User: The target is SfmF, a fimbrial-like adhesin protein from Enterobacterales.

Target sequence: MNTLLKHSSLALLIMTAGYNAAMAAVNINITGRVIASPCEVNNNLSNLDVNLGQNIQASTLAAAGAGTTPTPFNLELKSCPVGTDNVKVTFTGTAAAAPQTDMYMNTGVATPLAVELSSGSTILGNNSSLTQPVLSDRSVTYALSARAVTSTGNVTTGSIAAVVQADFTYN

Starting nanobody, numbered sequentially along the chain: DVQLQASGGGSVQAGGSLRLSCVASQNLDTNVPMGWYRQVPGSQRERVALISGAKTEYAGSVEGRFTISRDNAKNSIYLQMNNLKPEDSAVYYCRAFYPDDYWGQGTQVTVSS

Computed backbone of the complex, before any changes:
Amino acid sequence: MNTLLKHSSLALLIMTAGYNAAMAAVNINITGRVIASPCEVNNNLSNLDVNLGQNIQASTLAAAGAGTTPTPFNLELKSCPVGTDNVKVTFTGTAAAAPQTDMYMNTGVATPLAVELSSGSTILGNNSSLTQPVLSDRSVTYALSARAVTSTGNVTTGSIAAVVQADFTYN
Amino acid sequence: DVQLQASGGGSVQAGGSLRLSCVASQNLDTNVPMGWYRQVPGSQRERVALISGAKTEYAGSVEGRFTISRDNAKNSIYLQMNNLKPEDSAVYYCRAFYPDDYWGQGTQVTVSS
């Protein structure tokens, strides 16, 4: 009267054999990314400050289309690794209102005016870019200028401020 | 946008000379870097010469044989290639680095031994 207990033990062994077969392998996922090495930017300083002047006379900005004398400055990269041929800089910031959408919004008090960033005769508005070669001394220089410009003239007294971000692509 | 037009390629015997020209569609400041690159089929373009202001730079394989120059009155750069060797055979491209990155059409240089 104990034949049924012997068959229960066999059914239990079948169930345990199925669970062990699923754990035989482990995936090892190896990933990485190779990129062009960066240059030393702006002597390792996070800010490049450009002062358009503390004594800009309102008469300079009286006429429609008037602007200040351009203030030249350099953005410099150094120690560019061997294998980097050129570097593209991309400028981003808040565009000024029409008709000065190729310039940057003044966040200072003086109005109406916008801040113009340029290189030579090229105006460098939001999402504009420049490409420069790496020289034999492993340096890159962007020769830039900034000025304040009014579309309508009659600029009120006050401060001038704009922030432009520069991001680099190494090729 | 700047457009660049390269010319002056051709066939020459080893030891010969050629002069390449590149005309820009507008006047560029003398400090705008411009250069010559060359490409052999199946290889990357390599920089041969660069001019920016008064500064010139050359690849080691061409130094002393090639001369880059600029004539701003003609919106042009030139590459004078002397003592040409079969390994100088390539398509030559001019390039300008301002405001963005611009390339001319290639001109073929073929140097026979």
């Amino acid at each position: 009267m104990n034949t049924l207990l012997k068959h229960s033990s066999l059914a239990l062994l079948i169930m345990t054999a199925g669970y062990n077969a699923a754990m035989a392998a482990v995936n090892i996922n190896i990933t990485g990314r190779v990129i062009a090495s960066p240059c030393e930017v702006n002597n390792n300083l996070s800010n490049l400050d450009v002062n358009l002047g503390q004594n800009i006379q309102a008469s300079t900005l009286a006429a429609a289309g008037a602007g200040t004398t351009p203030t030249p400055f350099n953005l410099e990269l150094k120690s560019c690794p061997v294998g980097t041929d050129n570097v593209k800089v991309t400028f981003t910031g808040t565009a000024a209102a029409a008709p000065q959408t190729d310039m940057y919004m003044n966040t200072g008090v003086a109005t109406p005016l916008a801040v113009e960033l340029s290189s030579g005769s090229t105006i460098l508005g939001n999402n504009s870019s420049l490409t420069q070669p790496v020289l034999s001394d492993r340096s890159v220089t962007y020769a830039l200028s900034a000025r304040a410009v009014t579309s309508t003239g009659n600029v009120t007294t006050g401060s001038i401020a704009a922030v432009v971000q520069a991001d680099f692509t190494y090729n | 946008d700047v457009q660049l037009q390269a010319s002056g390629g051709g066939s020459v015997q080893a030891g010969g000379s050629l002069r390449l020209s590149c005309v820009a569609s507008q006047n560029l400041d003398t400090n705008v870097p411009m250069g010559w690159y060359r490409q052999v089929p199946g290889s990357q373009r390599e920089r041969v010469a660069l001019i920016s202001g008064a500064k010139t730079e050359y690849a080691g394989s061409v130094e002393g044989r090639f001369t880059i120059s600029r004539d701003n009155a003609k919106n042009s750069i030139y590459l004078q290639m002397n003592n040409l060797k079969p390994e100088d055979s390539a398509v030559y491209y001019c390039r300008a680095f301002y405001p963005d990155d611009y390339w001319g059409q290639g001109t073929q240089v073929t140097v026979s031994s």

Expert: All structures and binding outcomes here are computed predictions, not measurements.

User: Where does a mutant with Leu50 to Asp, Phe97 to Tyr and Pro99 to Ile stand against the starting design?

Expert: Far behind in predicted binding, with no reliable placement on the target. Originally, Leu50 in CDR2 and Phe97 in CDR3 both rest against target Pro133. Adding charge and polarity there may be costly, but no mutation is isolated.

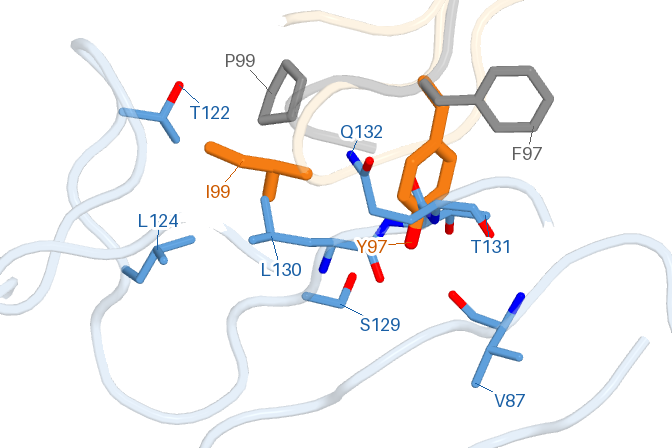
Phe97 to Tyr and Pro99 to Ile, overlaid on the earlier pose near target Ser129 to Gln132, with old side chains gray, new ones orange and target residues blue. Each close-up shows one of several predicted models, with close polar atoms joined by dashes; only those that persist from model to model count as bonds in the text.

User: Do Leu50 to Phe and Phe97 to Trp improve binding, or are they a liability?

Expert: They are predicted to be a serious liability, leaving the binding position uncertain. Both enlarge side chains that meet target Pro133, so crowding is plausible.

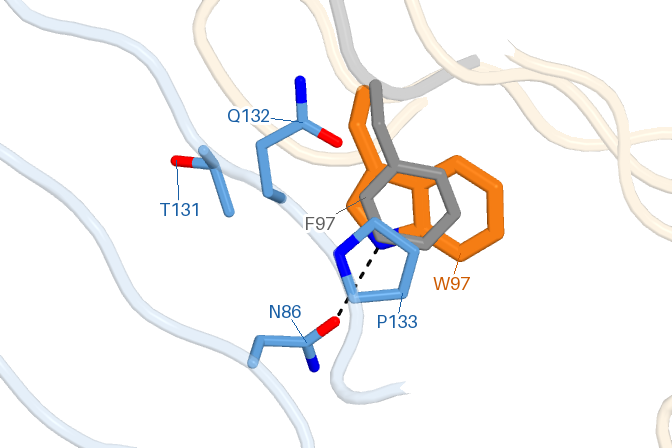
Phe97 to Trp beside target Asn86, Thr131, Gln132 and Pro133.

User: Which way would Asp29 to Ala, Pro33 to Phe and Phe97 to Leu move binding?

Expert: Sharply downward in the prediction, with no convincing complex. In CDR1, Asp29 only grazes target Gly120, while Pro33 sits against target Gln132 and Pro133. Phenylalanine may be too bulky there, though any of the three could contribute.

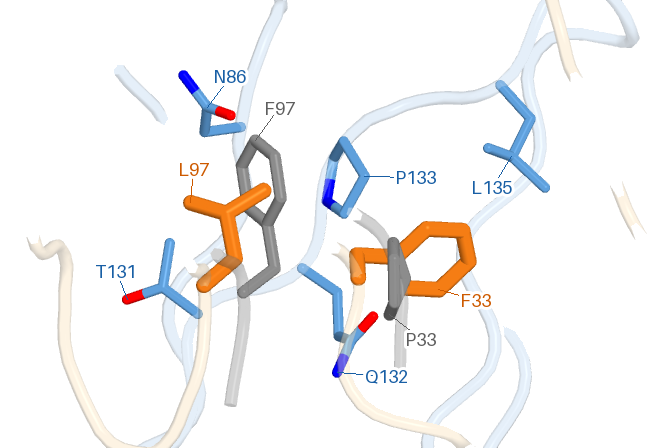
Phe97 to Leu and Pro33 to Phe near target Thr131, Gln132 and Pro133.

User: Classify Phe97 to Leu with Tyr98 to Thr: affinity-enhancing, affinity-reducing or neutral?

Expert: Affinity-enhancing, as modelled, and this becomes the working design. Leu97 keeps contact with target Thr131 and Pro133, trading Gln132 for Asn86. Position 98 gives up hydrogen bonds to target Ser119 and Thr122, but its backbone now bonds to Thr131, as does that of binder Pro99. Binder Asn31 gains a backbone bond to target Gln132, while framework Arg47 loses its salt bridge to target Asp85. The loops may settle better along this strand, though neither mutation alone earns the credit.

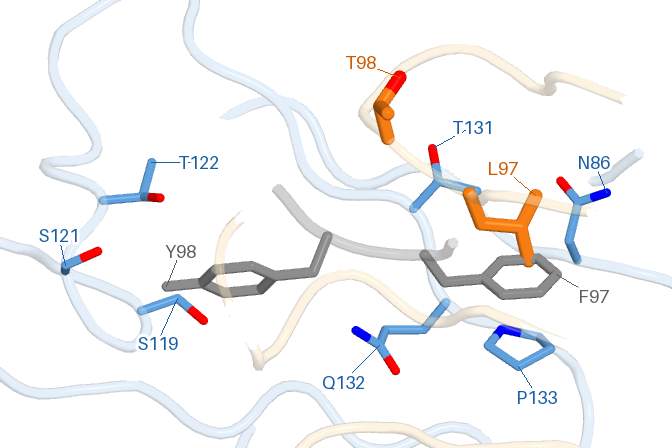
Phe97 to Leu and Tyr98 to Thr near target Asn86, Ser119, Thr122, Thr131 and Pro133.

User: Tell me whether Pro99 to Gln affects binding.

Expert: It seems to: predicted binding weakens greatly. Pro99 lies against target Ser129 and bonds through its backbone to Thr131. Glutamine only brushes these residues and target Lys88, so losing that anchor may explain the drop.

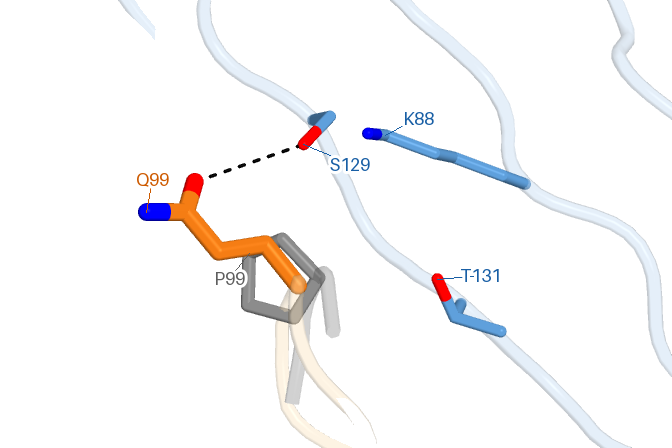
Pro99 to Gln near target Lys88, Ser129 and Thr131.

User: Would Pro33 to Ser be expected to raise or lower binding?

Expert: Raise it, most likely, and the working design takes it on. Serine stays against target Pro133, and turns a simple contact with Gln132 into a hydrogen bond. Binder Asp29 and Asn31 also gain bonds to the backbone of target Thr122 and Ser119, respectively. A small polar residue apparently helps CDR1 fit.

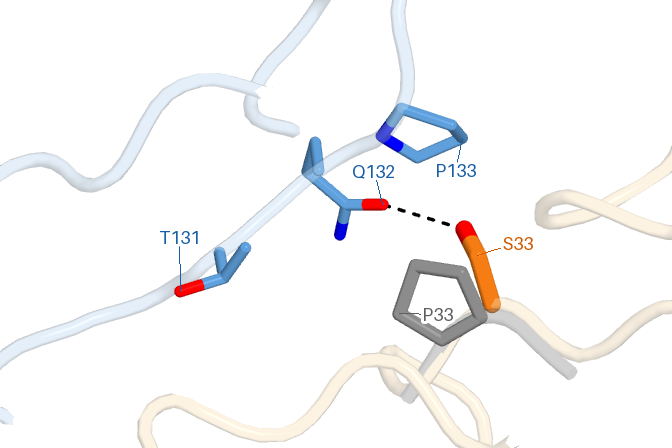
Pro33 to Ser beside target Thr131, Gln132 and Pro133.

User: Where do Ser33 to Pro, Leu97 to Phe and Pro99 to Asp leave the binder?

Expert: Far behind the working design, by prediction. Phe97 adds contact with target Thr131 and Gln132, Asp99 bonds through its backbone to target Ser129, and binder Tyr37 and Arg47 engage target Asp85. But position 33 loses its hydrogen bond to target Gln132, and binder Asp29 lets go of target Gly120 and Thr122. The CDR1 losses may outweigh the gains.

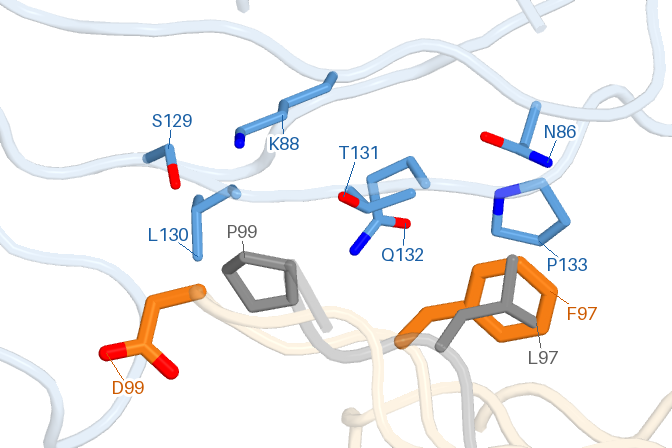
Leu97 to Phe and Pro99 to Asp along target Ser129 to Pro133.

User: Is Asn31 to Ile an improvement or a liability?

Expert: A major predicted liability. Asn31 hydrogen-bonds to target Ser119 and, through its backbone, to Gln132. Isoleucine has no polar group in its side chain and holds no lasting contact, and binder Asp29 slips off target Gly120 and Ser121. Asparagine seems to secure the loop.

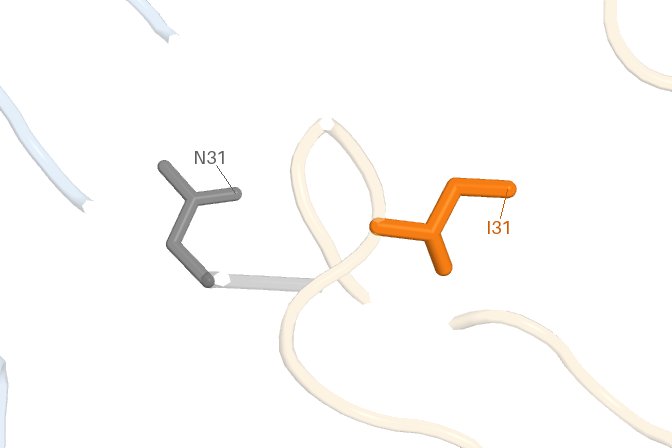
Asn31 to Ile, with the old binder overlaid on the new pose and no target residue near enough to draw.

User: In what direction would Thr98 to Tyr move binding?

Expert: Downward, as computed. Threonine now only skims target Thr131, and tyrosine only skims Thr122. Binder Asp100 gains a salt bridge to target Lys88, but binder Asp29 and Asn31 lose bonds to target Thr122 and Ser119. The ring may unsettle CDR1 in this setting.

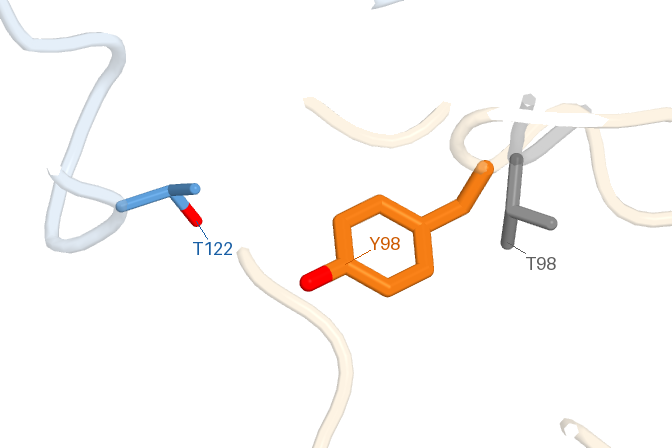
Thr98 to Tyr beside target Thr122.

User: How would you classify Leu50 to Phe, Glu57 to Ile and Leu97 to Met together?

Expert: Strongly affinity-reducing in the prediction, with no dependable binding arrangement. Both leucines contact target Pro133, and Glu57 in CDR2 hydrogen-bonds to target Ser136, which an isoleucine side chain cannot do. The effects can't be separated.

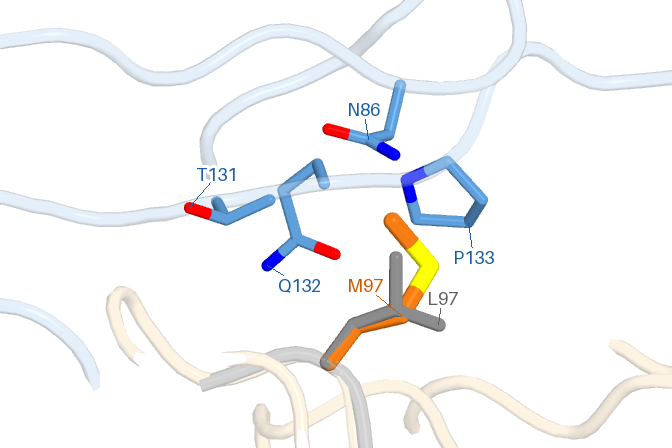
Leu97 to Met, overlaid on the earlier pose near target Asn86 and Pro133.

User: Does Glu57 to Val alone affect binding?

Expert: It seems to: predicted binding falls steeply, and the placement becomes uncertain. Glutamate lies along target Leu135 and bonds to both the side chain and backbone of Ser136. Valine is short and nonpolar, so those bonds probably matter.

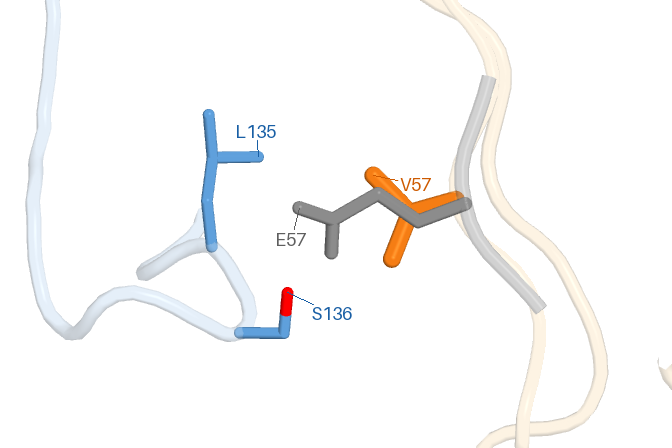
Glu57 to Val, overlaid on the earlier pose beside target Leu135 and Ser136.

User: Would Leu97 to Phe, Thr98 to Tyr and Pro99 to Asp raise or lower binding?

Expert: Raise it, the prediction says, making this the working design. Phe97 adds target Thr131 and Gln132 to leucine's contacts with Asn86 and Pro133. Tyr98 and Asp99 both bond through their backbones to target Thr131, replacing a light touch and proline's contacts with Ser129 and Leu130. Binder Asp100 forms a salt bridge with target Lys88 and binder Asn31 bonds to target Ala143, though binder Asp29 loses its bonds to target Thr122. Tyr98 hurts alone, and Phe97 with Asp99 fares badly alongside Pro33 and Thr98, so the benefit appears to depend on the combination.

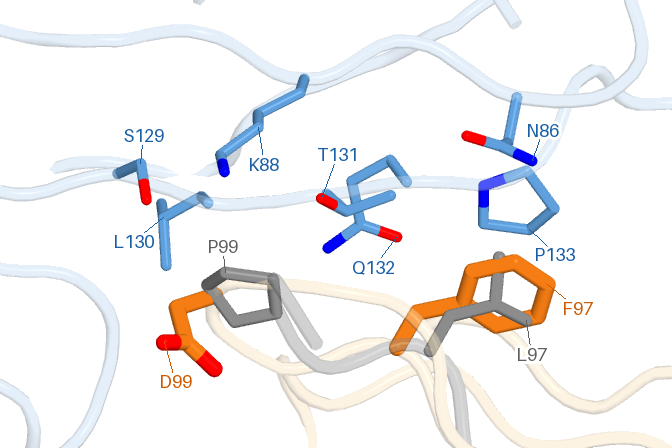
Leu97 to Phe and Pro99 to Asp near target Asn86, Lys88 and Ser129 to Pro133.

User: Where does a mutant with Asp29 to Pro, Asn31 to Met and Leu50 to Met stand?

Expert: Behind the working design in predicted binding. Met50 keeps leucine's contact with target Pro133, and binder Arg47 regains its salt bridge. However, position 29 loses its hydrogen bonds to target Ser121, and position 31 those to target Ser119, Gln132 and Ala143. Only glancing contacts remain there, which probably explains the decline.

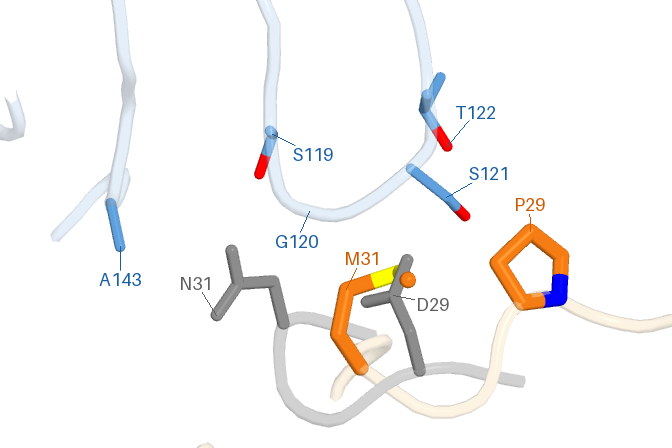
Asn31 to Met and Asp29 to Pro near target Ser119 to Thr122 and Ala143.

User: Do Asp99 to Asn and Asp101 to Ser help or hurt?

Expert: Neither; they are predicted to be about neutral, and aren't carried forward. Asn99 keeps the backbone bond to target Thr131, and position 101 in CDR3 is marginal to the interface either way. Neither charge seems essential.

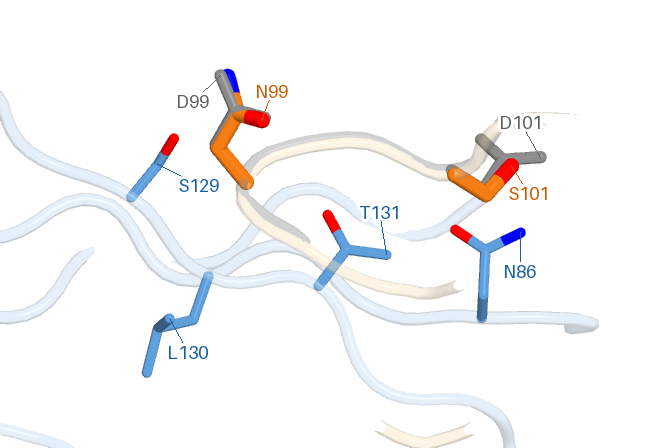
Asp99 to Asn and Asp101 to Ser near target Asn86, Ser129 and Thr131.

User: Which way would Asn31 to Ile, Ser52 to Lys and Tyr98 to Trp move binding?

Expert: Far downward, as modelled, with no trustworthy complex. Isoleucine again removes the polar side chain at 31, which may be enough. The mutant also adds bulk at CDR2 position 52, just within reach of target Gln132 and Leu135, and at 98, whose backbone pairs with target Thr131.

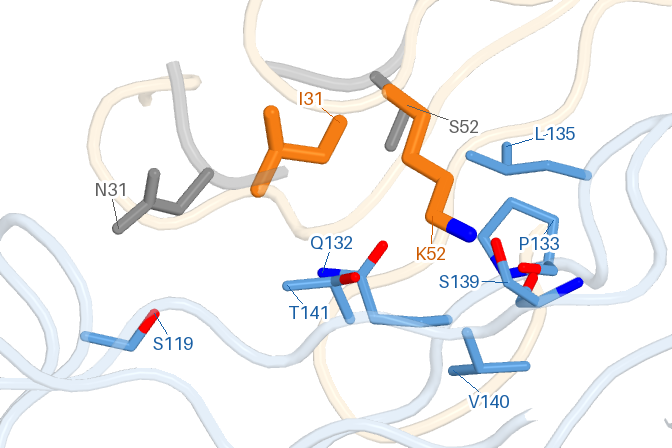
Asn31 to Ile and Ser52 to Lys, overlaid on the earlier pose near target Ser119, Gln132 and Leu135.

User: Classify Leu50 to Lys.

Expert: Severely affinity-reducing, by prediction, and the binder finds no clear seat. Leucine offers target Pro133 a nonpolar surface, and burying a charge there is probably costly.

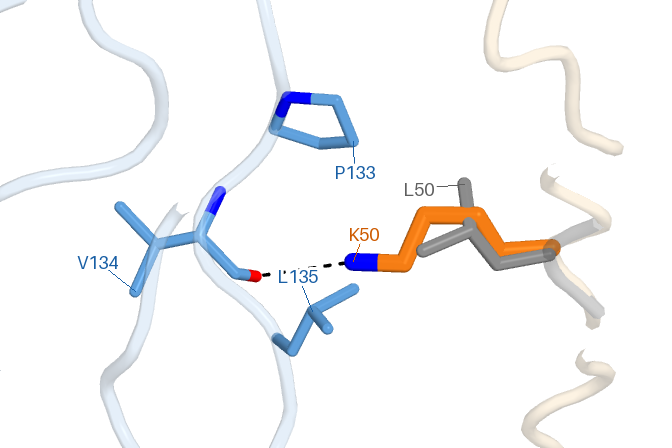
Leu50 to Lys beside target Pro133, Val134 and Leu135.

User: Which design is best overall?

Expert: The working design with Ser33, Phe97, Tyr98 and Asp99. It is predicted to bind far better than the start, with a confidently modelled interface, yet its only net mutations are Pro33 to Ser and Pro99 to Asp.

Final sequence: DVQLQASGGGSVQAGGSLRLSCVASQNLDTNVSMGWYRQVPGSQRERVALISGAKTEYAGSVEGRFTISRDNAKNSIYLQMNNLKPEDSAVYYCRAFYDDDYWGQGTQVTVSS

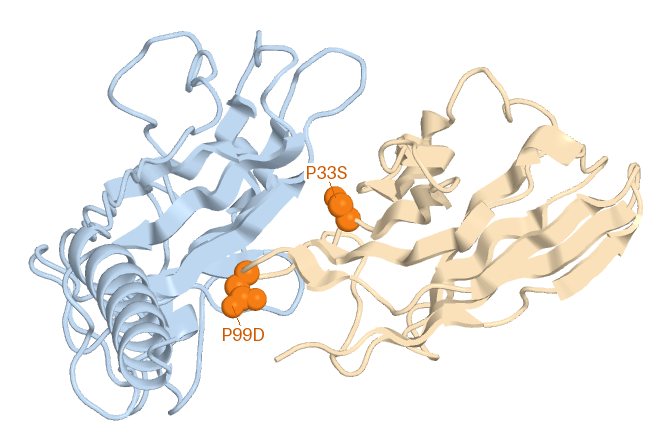
The whole final complex, with the target pale blue, the binder pale orange and side chains that differ from the start as orange spheres.

User: What does this target want from a binder?

Expert: The predictions favor nonpolar cover for target Pro133, from Leu50 and a phenylalanine or leucine at 97, surrounded by hydrogen bonds. In CDR1, they favor small polar side chains: Ser33 for target Gln132, Asn31 for target Ser119 and, less certainly, Asp29 for target Ser121. In CDR2, they favor Glu57 reaching target Ser136.

In CDR3, the favored arrangement bonds the backbone of 98 and 99 to target Thr131, with aspartate or asparagine at 99 alongside Phe97 and Tyr98. Salt bridges from binder Arg95 to target Asp85 and binder Asp100 to target Lys88 accompany it, though neither is tested alone.

The predictions argue against nonpolar residues at 31 or 57, charge at 50, glutamine at 99 where tried and, more tentatively, larger rings around target Pro133. Positions 97 to 99 are best judged together.